The target is FdhD, a bacterial formate dehydrogenase accessory sulfurtransferase.

Target sequence: EDIGRHNALDKLIGALLRQRIETQGGLAIVTSRCSLELIQKVLRAGLQTLVSLSAPTGLALQWARKHNLNLIHLPKHSAPRVFSPAAES

Starting binder sequence: GPADAAVFLKREGGRLTVAPAEDVSPEAFEELWRAIERLVGNPEIFPNSDEEREEILREARRRMREILAAQ

This is the structural model for those sequences.
């Protein structure tokens, strides 16, 4: 289990709350692994858009799509890719 | 690792809100800044004029430097 390894995101969420910043209409950029646990924290904080420098895990992606989190992967060497919502078939 | 960082960006009526995580290391600051540059530079995400994008980047850099300096 990942004990306290979401420090930056937790601190960001705390800062947003203390500063009374409405999260609607904004986006968060995170550098840490885009795991299911991270997605769950982002959703609980009311964030609607997440830009991840890491590719999401399969479970993270499924959860983001299920809960309508806009999820963008920003690779180091290529254009951002929209992972959620899903592309139309 | 040392790249554990997060920042929030929100644009409202021409104002840019930047709220990085507390205790941002210089390494994390650089990584977040490069991400902001690549993100803002993408017109599919930020469909602004080149001049507007430059202004957004200038303001974002200033705000992040102020936050880093306050630590």
């Amino acid at each position: 289990e990942d004990i306290g390894r979401h420090n930056a995101l937790d601190k960001l969420i705390g800062a947003l709350l203390r500063q009374r910043i409405e999260t609607q209409g904004g986006l968060a950029i995170v550098t840490s692994r885009c795991s299911l646990e991270l997605i769950q924290k982002v959703l609980r904080a009311g964030l609607q858009t997440l830009v991840s420098l890491s590719a999401p895990t399969g479970l993270a992606l499924q959860w983001a799509r299920k809960h309508n989190l806009n999820l963008i992967h920003l690779p180091k060497h290529s254009a951002p890719r929209v992972f959620s919502p899903a592309a139309e078939s | 690792g040392p790249a554990d960082a997060a920042v929030f960006l929100k644009r409202e009526g021409g104002r840019l809100t930047v709220a990085p995580a507390e205790d941002v290391s210089p390494e994390a600051f650089e990584e977040l800044w490069r991400a902001i540059e690549r993100l803002v530079g993408n017109p599919e995400i930020f469909p602004n004029s080149d001049e507007e994008r430059e202004e957004i980047l200038r303001e974002a850099r200033r705000r992040m430097r102020e936050i880093l300096a306050a630590q």

Every structure and outcome here is a computational prediction, and none has been measured.

What happens when the binder takes D4E and E31R together? Predicted affinity holds steady, so the starting design remains the reference, the best so far. Loop position 4 trades a backbone hydrogen bond and packing at target A8 for a hydrogen bond to S32. In the binder's helix, R31 still meets target T31 but leaves L53.

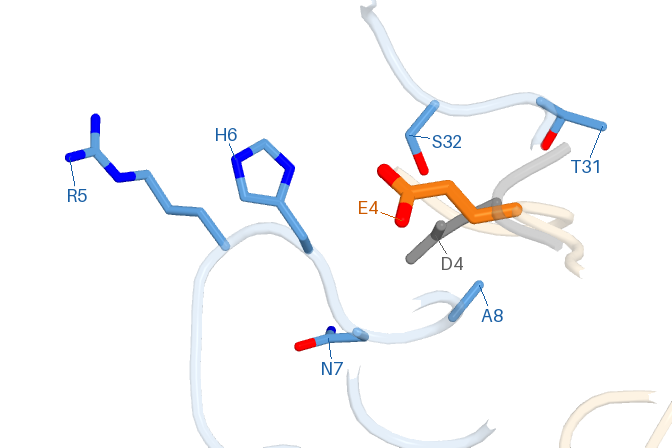
D4E near target A8, T31 and S32, with the old side chain gray, the new one orange and target residues blue. These views use one predicted model apiece and draw its polar contacts as dashes; the text follows the consensus of the predictions, so the two can differ.

How does the loop replacement I45M fare? It ranks lower and is dropped. Methionine keeps isoleucine's contact with target P80 and also reaches I72, so the contacts do not explain the decline.

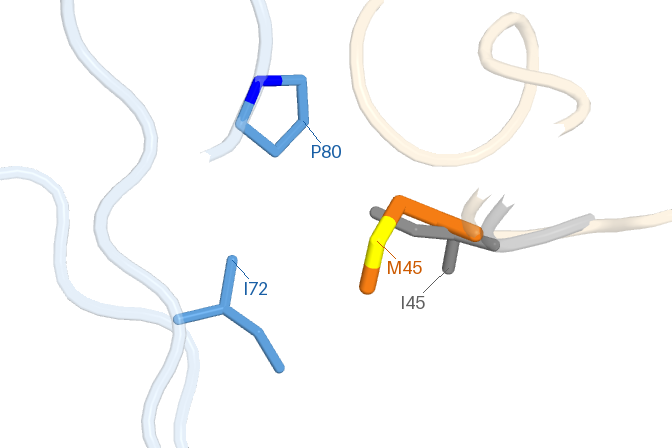
I45M beside target I72 and P80.

What about L9A with E31N? Predicted affinity decreases sharply. In the binder's first strand, A9 keeps its backbone hydrogen bond to target L27 but loses the side-chain packing, while N31 lets go of target T31 and L53. Either loss could matter, and neither replacement is kept.

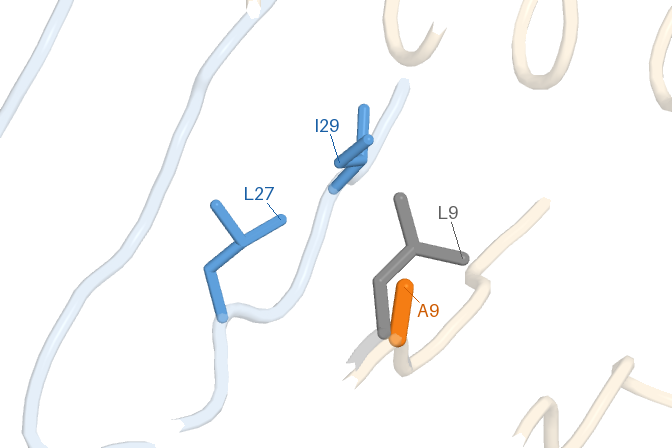
L9A with target L27 and I29.

Where do F8K and D23F lead? This mutant ranks far lower, and the model cannot place it reliably on the target. In the reference, the first strand's F8 nestles among target L12, L16, I21, T23, G26, L27 and L47, and loop residue D23 forms a salt bridge with target K11. A charge in that largely hydrophobic pocket is plausibly costly, though the lost bridge may contribute.

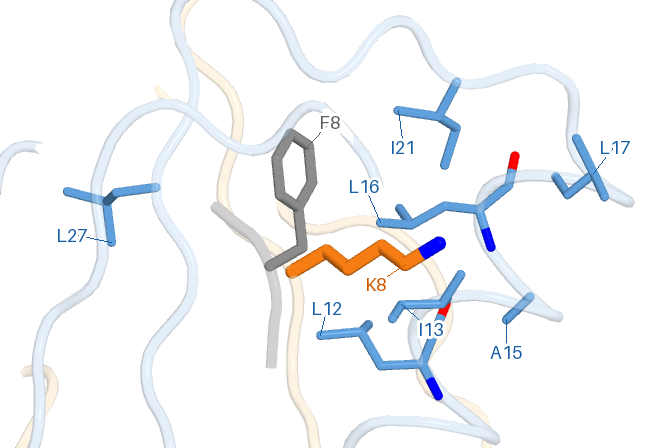
F8K laid onto the earlier design's pose, near target L12, L16, I21 and L27.

What does L9V do alone? It is expected to reduce affinity, and leucine stays. Like alanine, valine preserves the backbone bond to target L27 without packing against it, which suggests that this position needs a longer hydrophobic side chain.

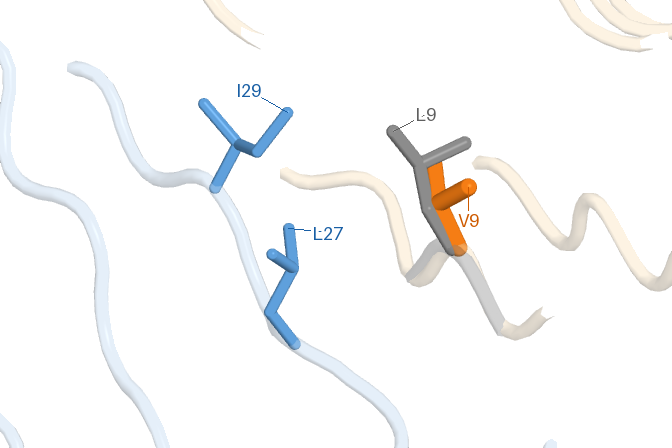
L9V with target L27 and I29.

And the loop replacements A3V and E22M? The ranking hardly moves, and the reference stands. V3 bonds to target T31 through its backbone, as alanine does. M22 gives up the salt bridge to target R18 and only grazes K11 and R18, so that bridge appears dispensable in this pairing.

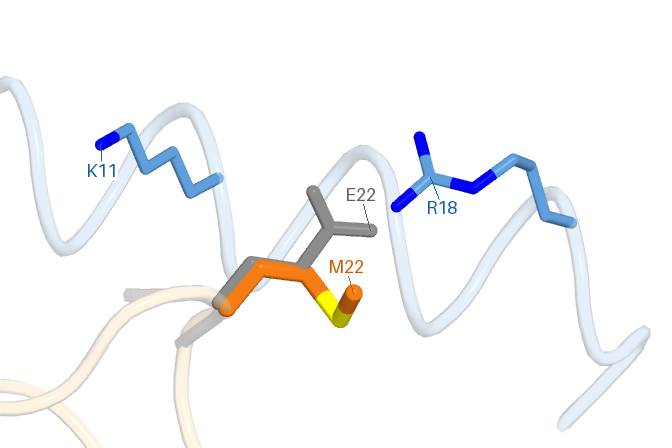
E22M near target K11 and R18.

What follows from F8R by itself? Predicted affinity decreases steeply, and F8 stays. The binder settles differently, and of phenylalanine's target partners, arginine retains only L47. Binder A3 also loses its bond to target T31, and D4 and A6 lose contacts with target A8. The ring seems to anchor this whole stretch.

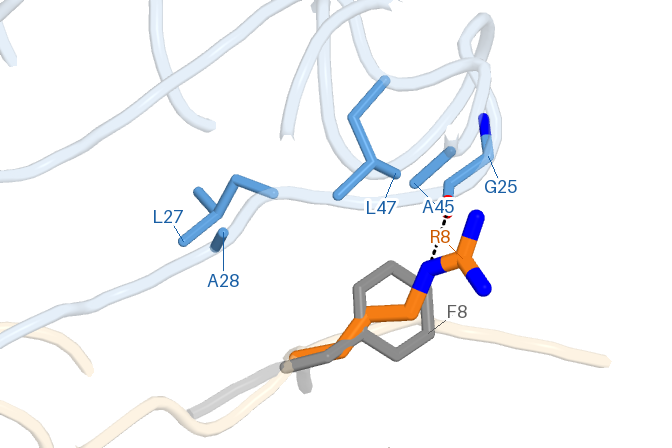
F8R near target L27, A28 and L47, with the old binder laid onto the new pose.

How do D23K and A35F compare with the reference? They rank much lower and are discarded. K23 loses the salt bridge to target K11 and may repel that lysine. On the helix, F35 adds target L74 to alanine's contact with L53, but binder E31 leaves target T31. Charge reversal, crowding or both could be responsible.

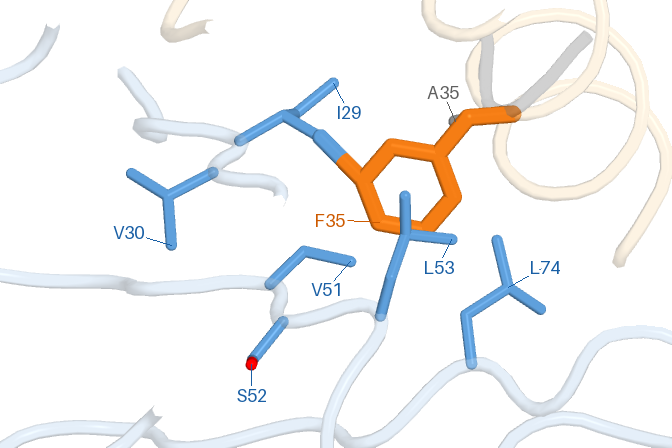
A35F among target I29, V51, L53 and L74.

What comes of A6S and K10R, both in the first strand? The pair is expected to reduce affinity and is set aside. S6 keeps target A8 and L12, adding V30 and a hydrogen bond to A8's backbone. R10 keeps lysine's bonds to the target backbone at E22 and Q24. Binder A21 loses target L12, but the mostly richer contacts offer no clear explanation.

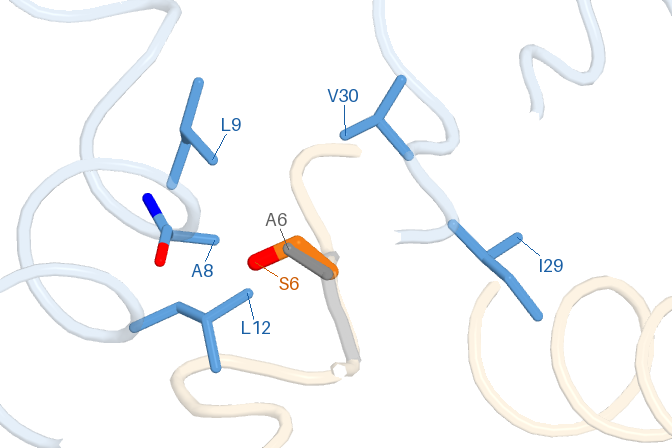
A6S near target A8, L12 and V30.

What do E22D and A35M bring? Predicted affinity increases, and this mutant becomes the reference. D22 preserves the salt bridge to target R18. Where alanine meets only target L53, M35 spreads across I29, S52, L53 and L74. A flexible hydrophobic chain may suit that surface, but its effect cannot be separated from that of D22.

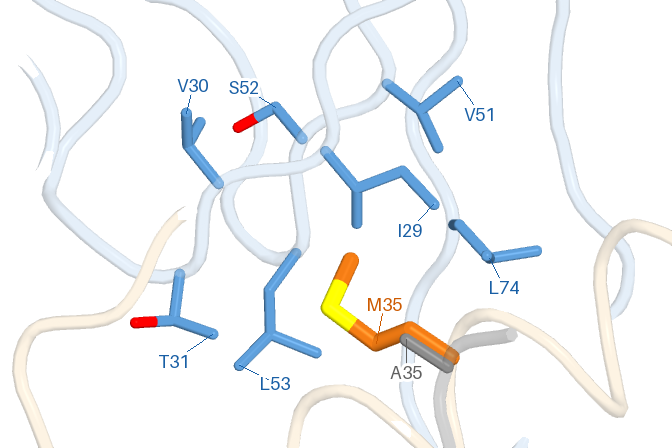
A35M among target I29, S52, L53 and L74.

Where do A6L and P20V leave the design? It ranks lower, so neither is kept. L6 adds target L9 and V30 to alanine's contacts, but binder D4 loses its hold on target N7 and A8, perhaps displaced by the extra bulk. In the second strand, V20, like proline, merely brushes target L12.

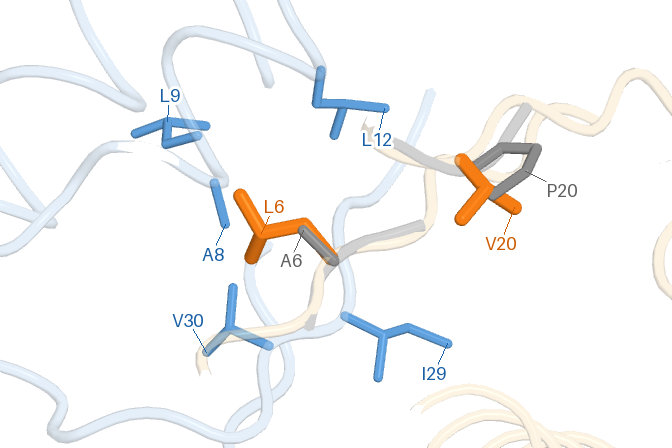
The A6L and P20V mutant near target A8, L9, L12 and V30.

What is the effect of A5G? It is expected to enhance affinity and joins the reference. This first-strand position bonds to target T31 through its backbone both before and after. Binder E31 gains target T31 and K76, and binder L32 gains I29, while D4 releases target N7 and A8. Glycine's flexibility may let the strand and helix settle more favorably.

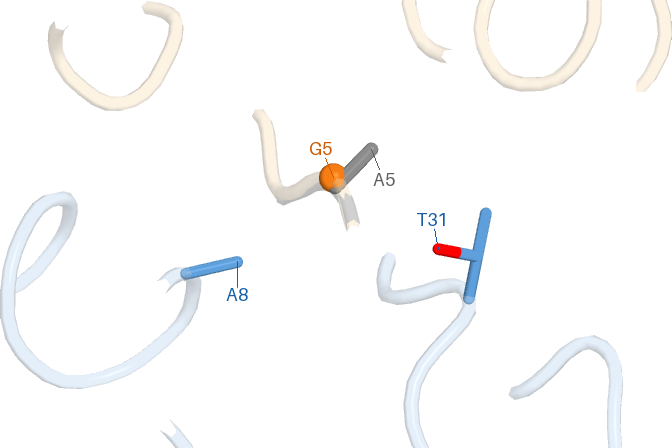
A5G beside target A8 and T31.

How does V7I combined with M35A turn out? Predicted affinity decreases, and the reference is unchanged. In the first strand, I7 keeps valine's backbone bond and packing with target I29. A35 retains I29 but gives up target V51, S52, L53 and L74, and binder E31 loses its salt bridge to target K76. The weakened helix contacts are a possible cause.

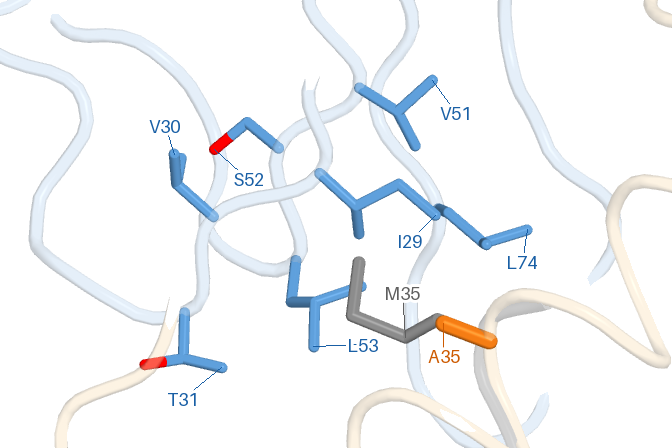
M35A with target I29, V51, S52, L53 and L74.

What if V7I is paired with L9I? The mutant ranks level with the reference and is not adopted. Both backbone bonds persist, and I7 still lies against target I29, while I9 keeps target L27 but loses I29. Unlike valine, isoleucine appears long enough for position 9.

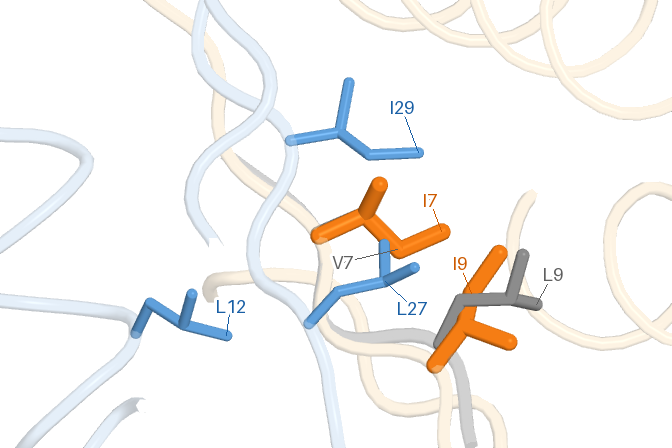
V7I and L9I near target L12, L27 and I29.

What does the loop replacement F46L do? It ranks lower, so phenylalanine remains. F46 rests against target L27, whereas leucine finds no lasting partner. The smaller side chain probably cannot span the gap.

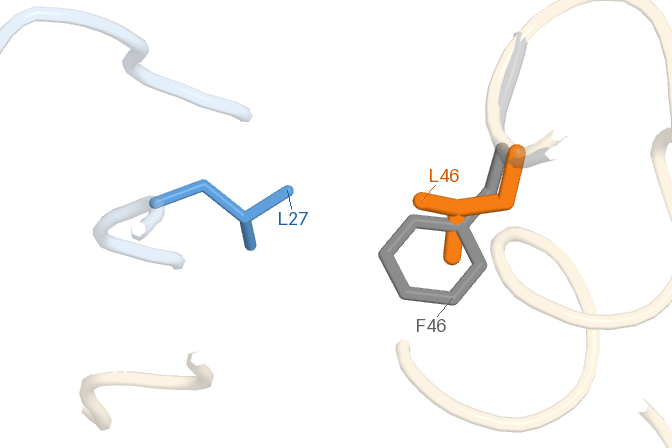
F46L beside target L27.

How about F8I? It is expected to reduce affinity greatly and is dropped. The binder sits differently, with I8 holding only L47 from the target pocket. Binder A6 loses target A8 and L12, and V7 no longer packs against target I29. Since isoleucine is uncharged, the pocket seems to need the ring's size and shape as well as its hydrophobicity.

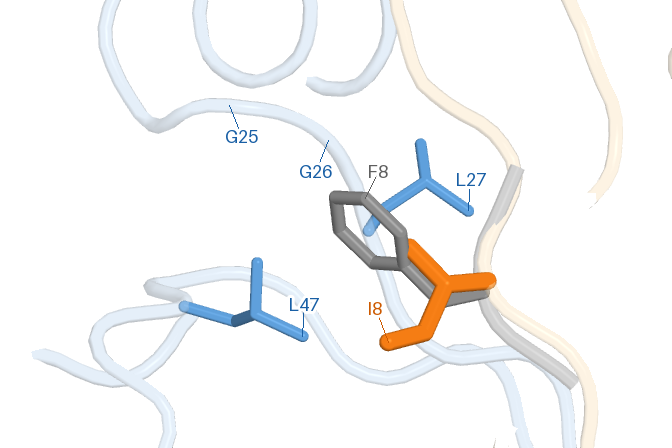
F8I near target G26, L27 and L47, with the old binder laid onto the new pose.

What results from A3I and E31G? Predicted affinity decreases, and neither is carried forward. I3 maintains the backbone bond to target T31. G31 loses glutamate's packing with target T31, L53 and K76, along with the K76 salt bridge. Glycine can also loosen a helix, making it the likelier cause, though this is not isolated.

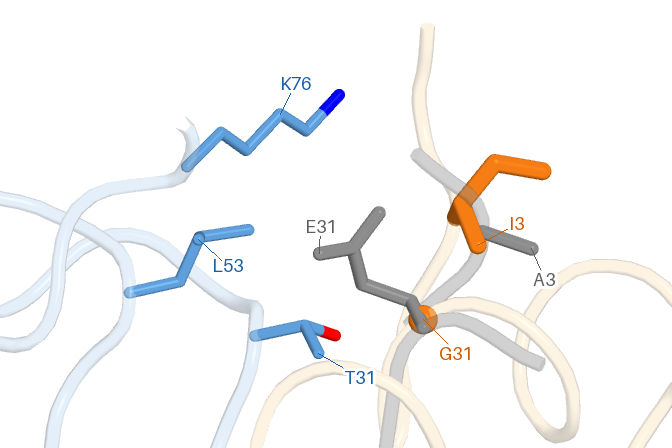
The E31G and A3I mutant near target T31, L53 and K76.

And P20V together with M35A? This mutant ranks higher and becomes the reference. V20 skims target L12 and A15 just as proline does, and neighboring binder A21 gains target A8. A35 retains only L53 of methionine's target partners, and binder E31 loses target K76. The contacts do not explain the gain. Valine may suit a strand better than proline, but each replacement also appears in a lower-ranking pair, so context seems to matter.

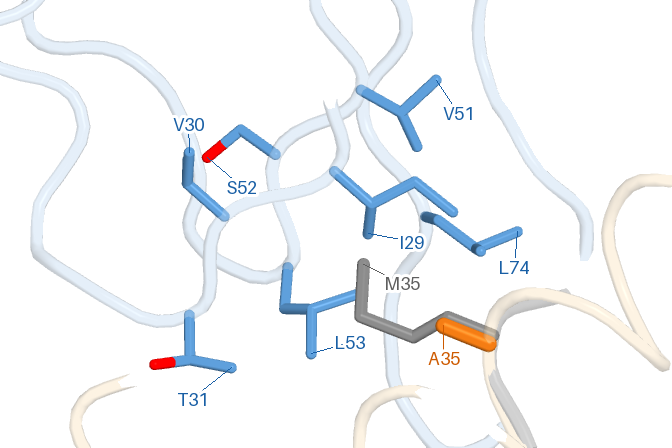
M35A near target I29, V51, S52, L53 and L74.

What happens with A19G and V20E in the second strand? Predicted affinity decreases sharply, and the reference holds. Both positions touch the target only lightly: G19 still skims L12 and L16 but loses Q19 and I21, and E20 stays near L12 and A15. Glycine may destabilize the strand, or a charge may fit poorly beside these nonpolar residues.

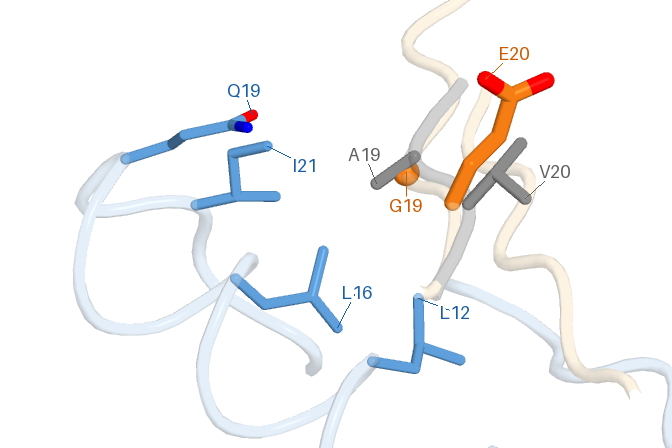
A19G and V20E near target L12, L16, Q19 and I21.

The best design overall carries A5G, P20V and E22D, with position 35 back to alanine. It ranks far higher than the start, and its interface is predicted with confidence.

Final binder sequence: GPADGAVFLKREGGRLTVAVADDVSPEAFEELWRAIERLVGNPEIFPNSDEEREEILREARRRMREILAAQ

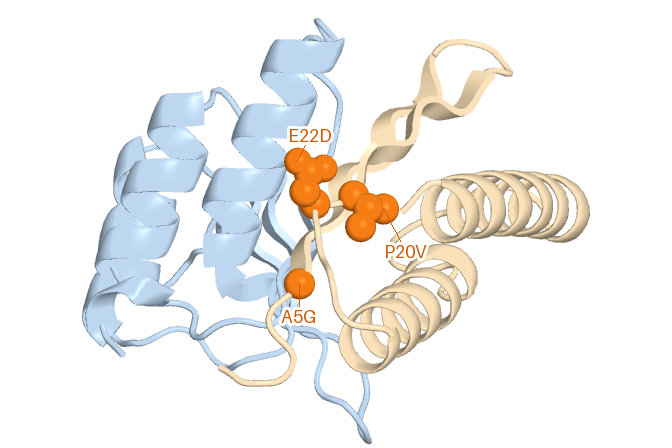
The whole final complex, with the target pale blue, the binder pale orange and side chains that differ from the start as orange spheres.

So what does this target want from a binder? The predictions favor a strand whose backbone pairs with target T31, I29 and L27 through binder positions 5, 7 and 9. They favor glycine at 5, alanine at 6, valine or isoleucine at 7, and leucine or isoleucine at 9. Above all, they favor phenylalanine at 8, filling the pocket formed by target L12, L16, I21 and L47.

Around that strand, the favored binder keeps F46 and L39 against target L27, I45 against target P80, and R38 by target L74 to K76. An acidic residue at binder position 22 pairs with target R18 but appears optional. At binder position 35, either alanine or methionine can serve, depending on the other replacements.

The predictions disfavor charged or smaller residues at binder position 8, shorter side chains at 9 and 46, and methionine at 45. On weaker evidence from paired replacements, they also disfavor A19G with V20E, D23K with A35F, and glycine or asparagine at 31. Additional contacts alone are no guarantee of higher predicted affinity.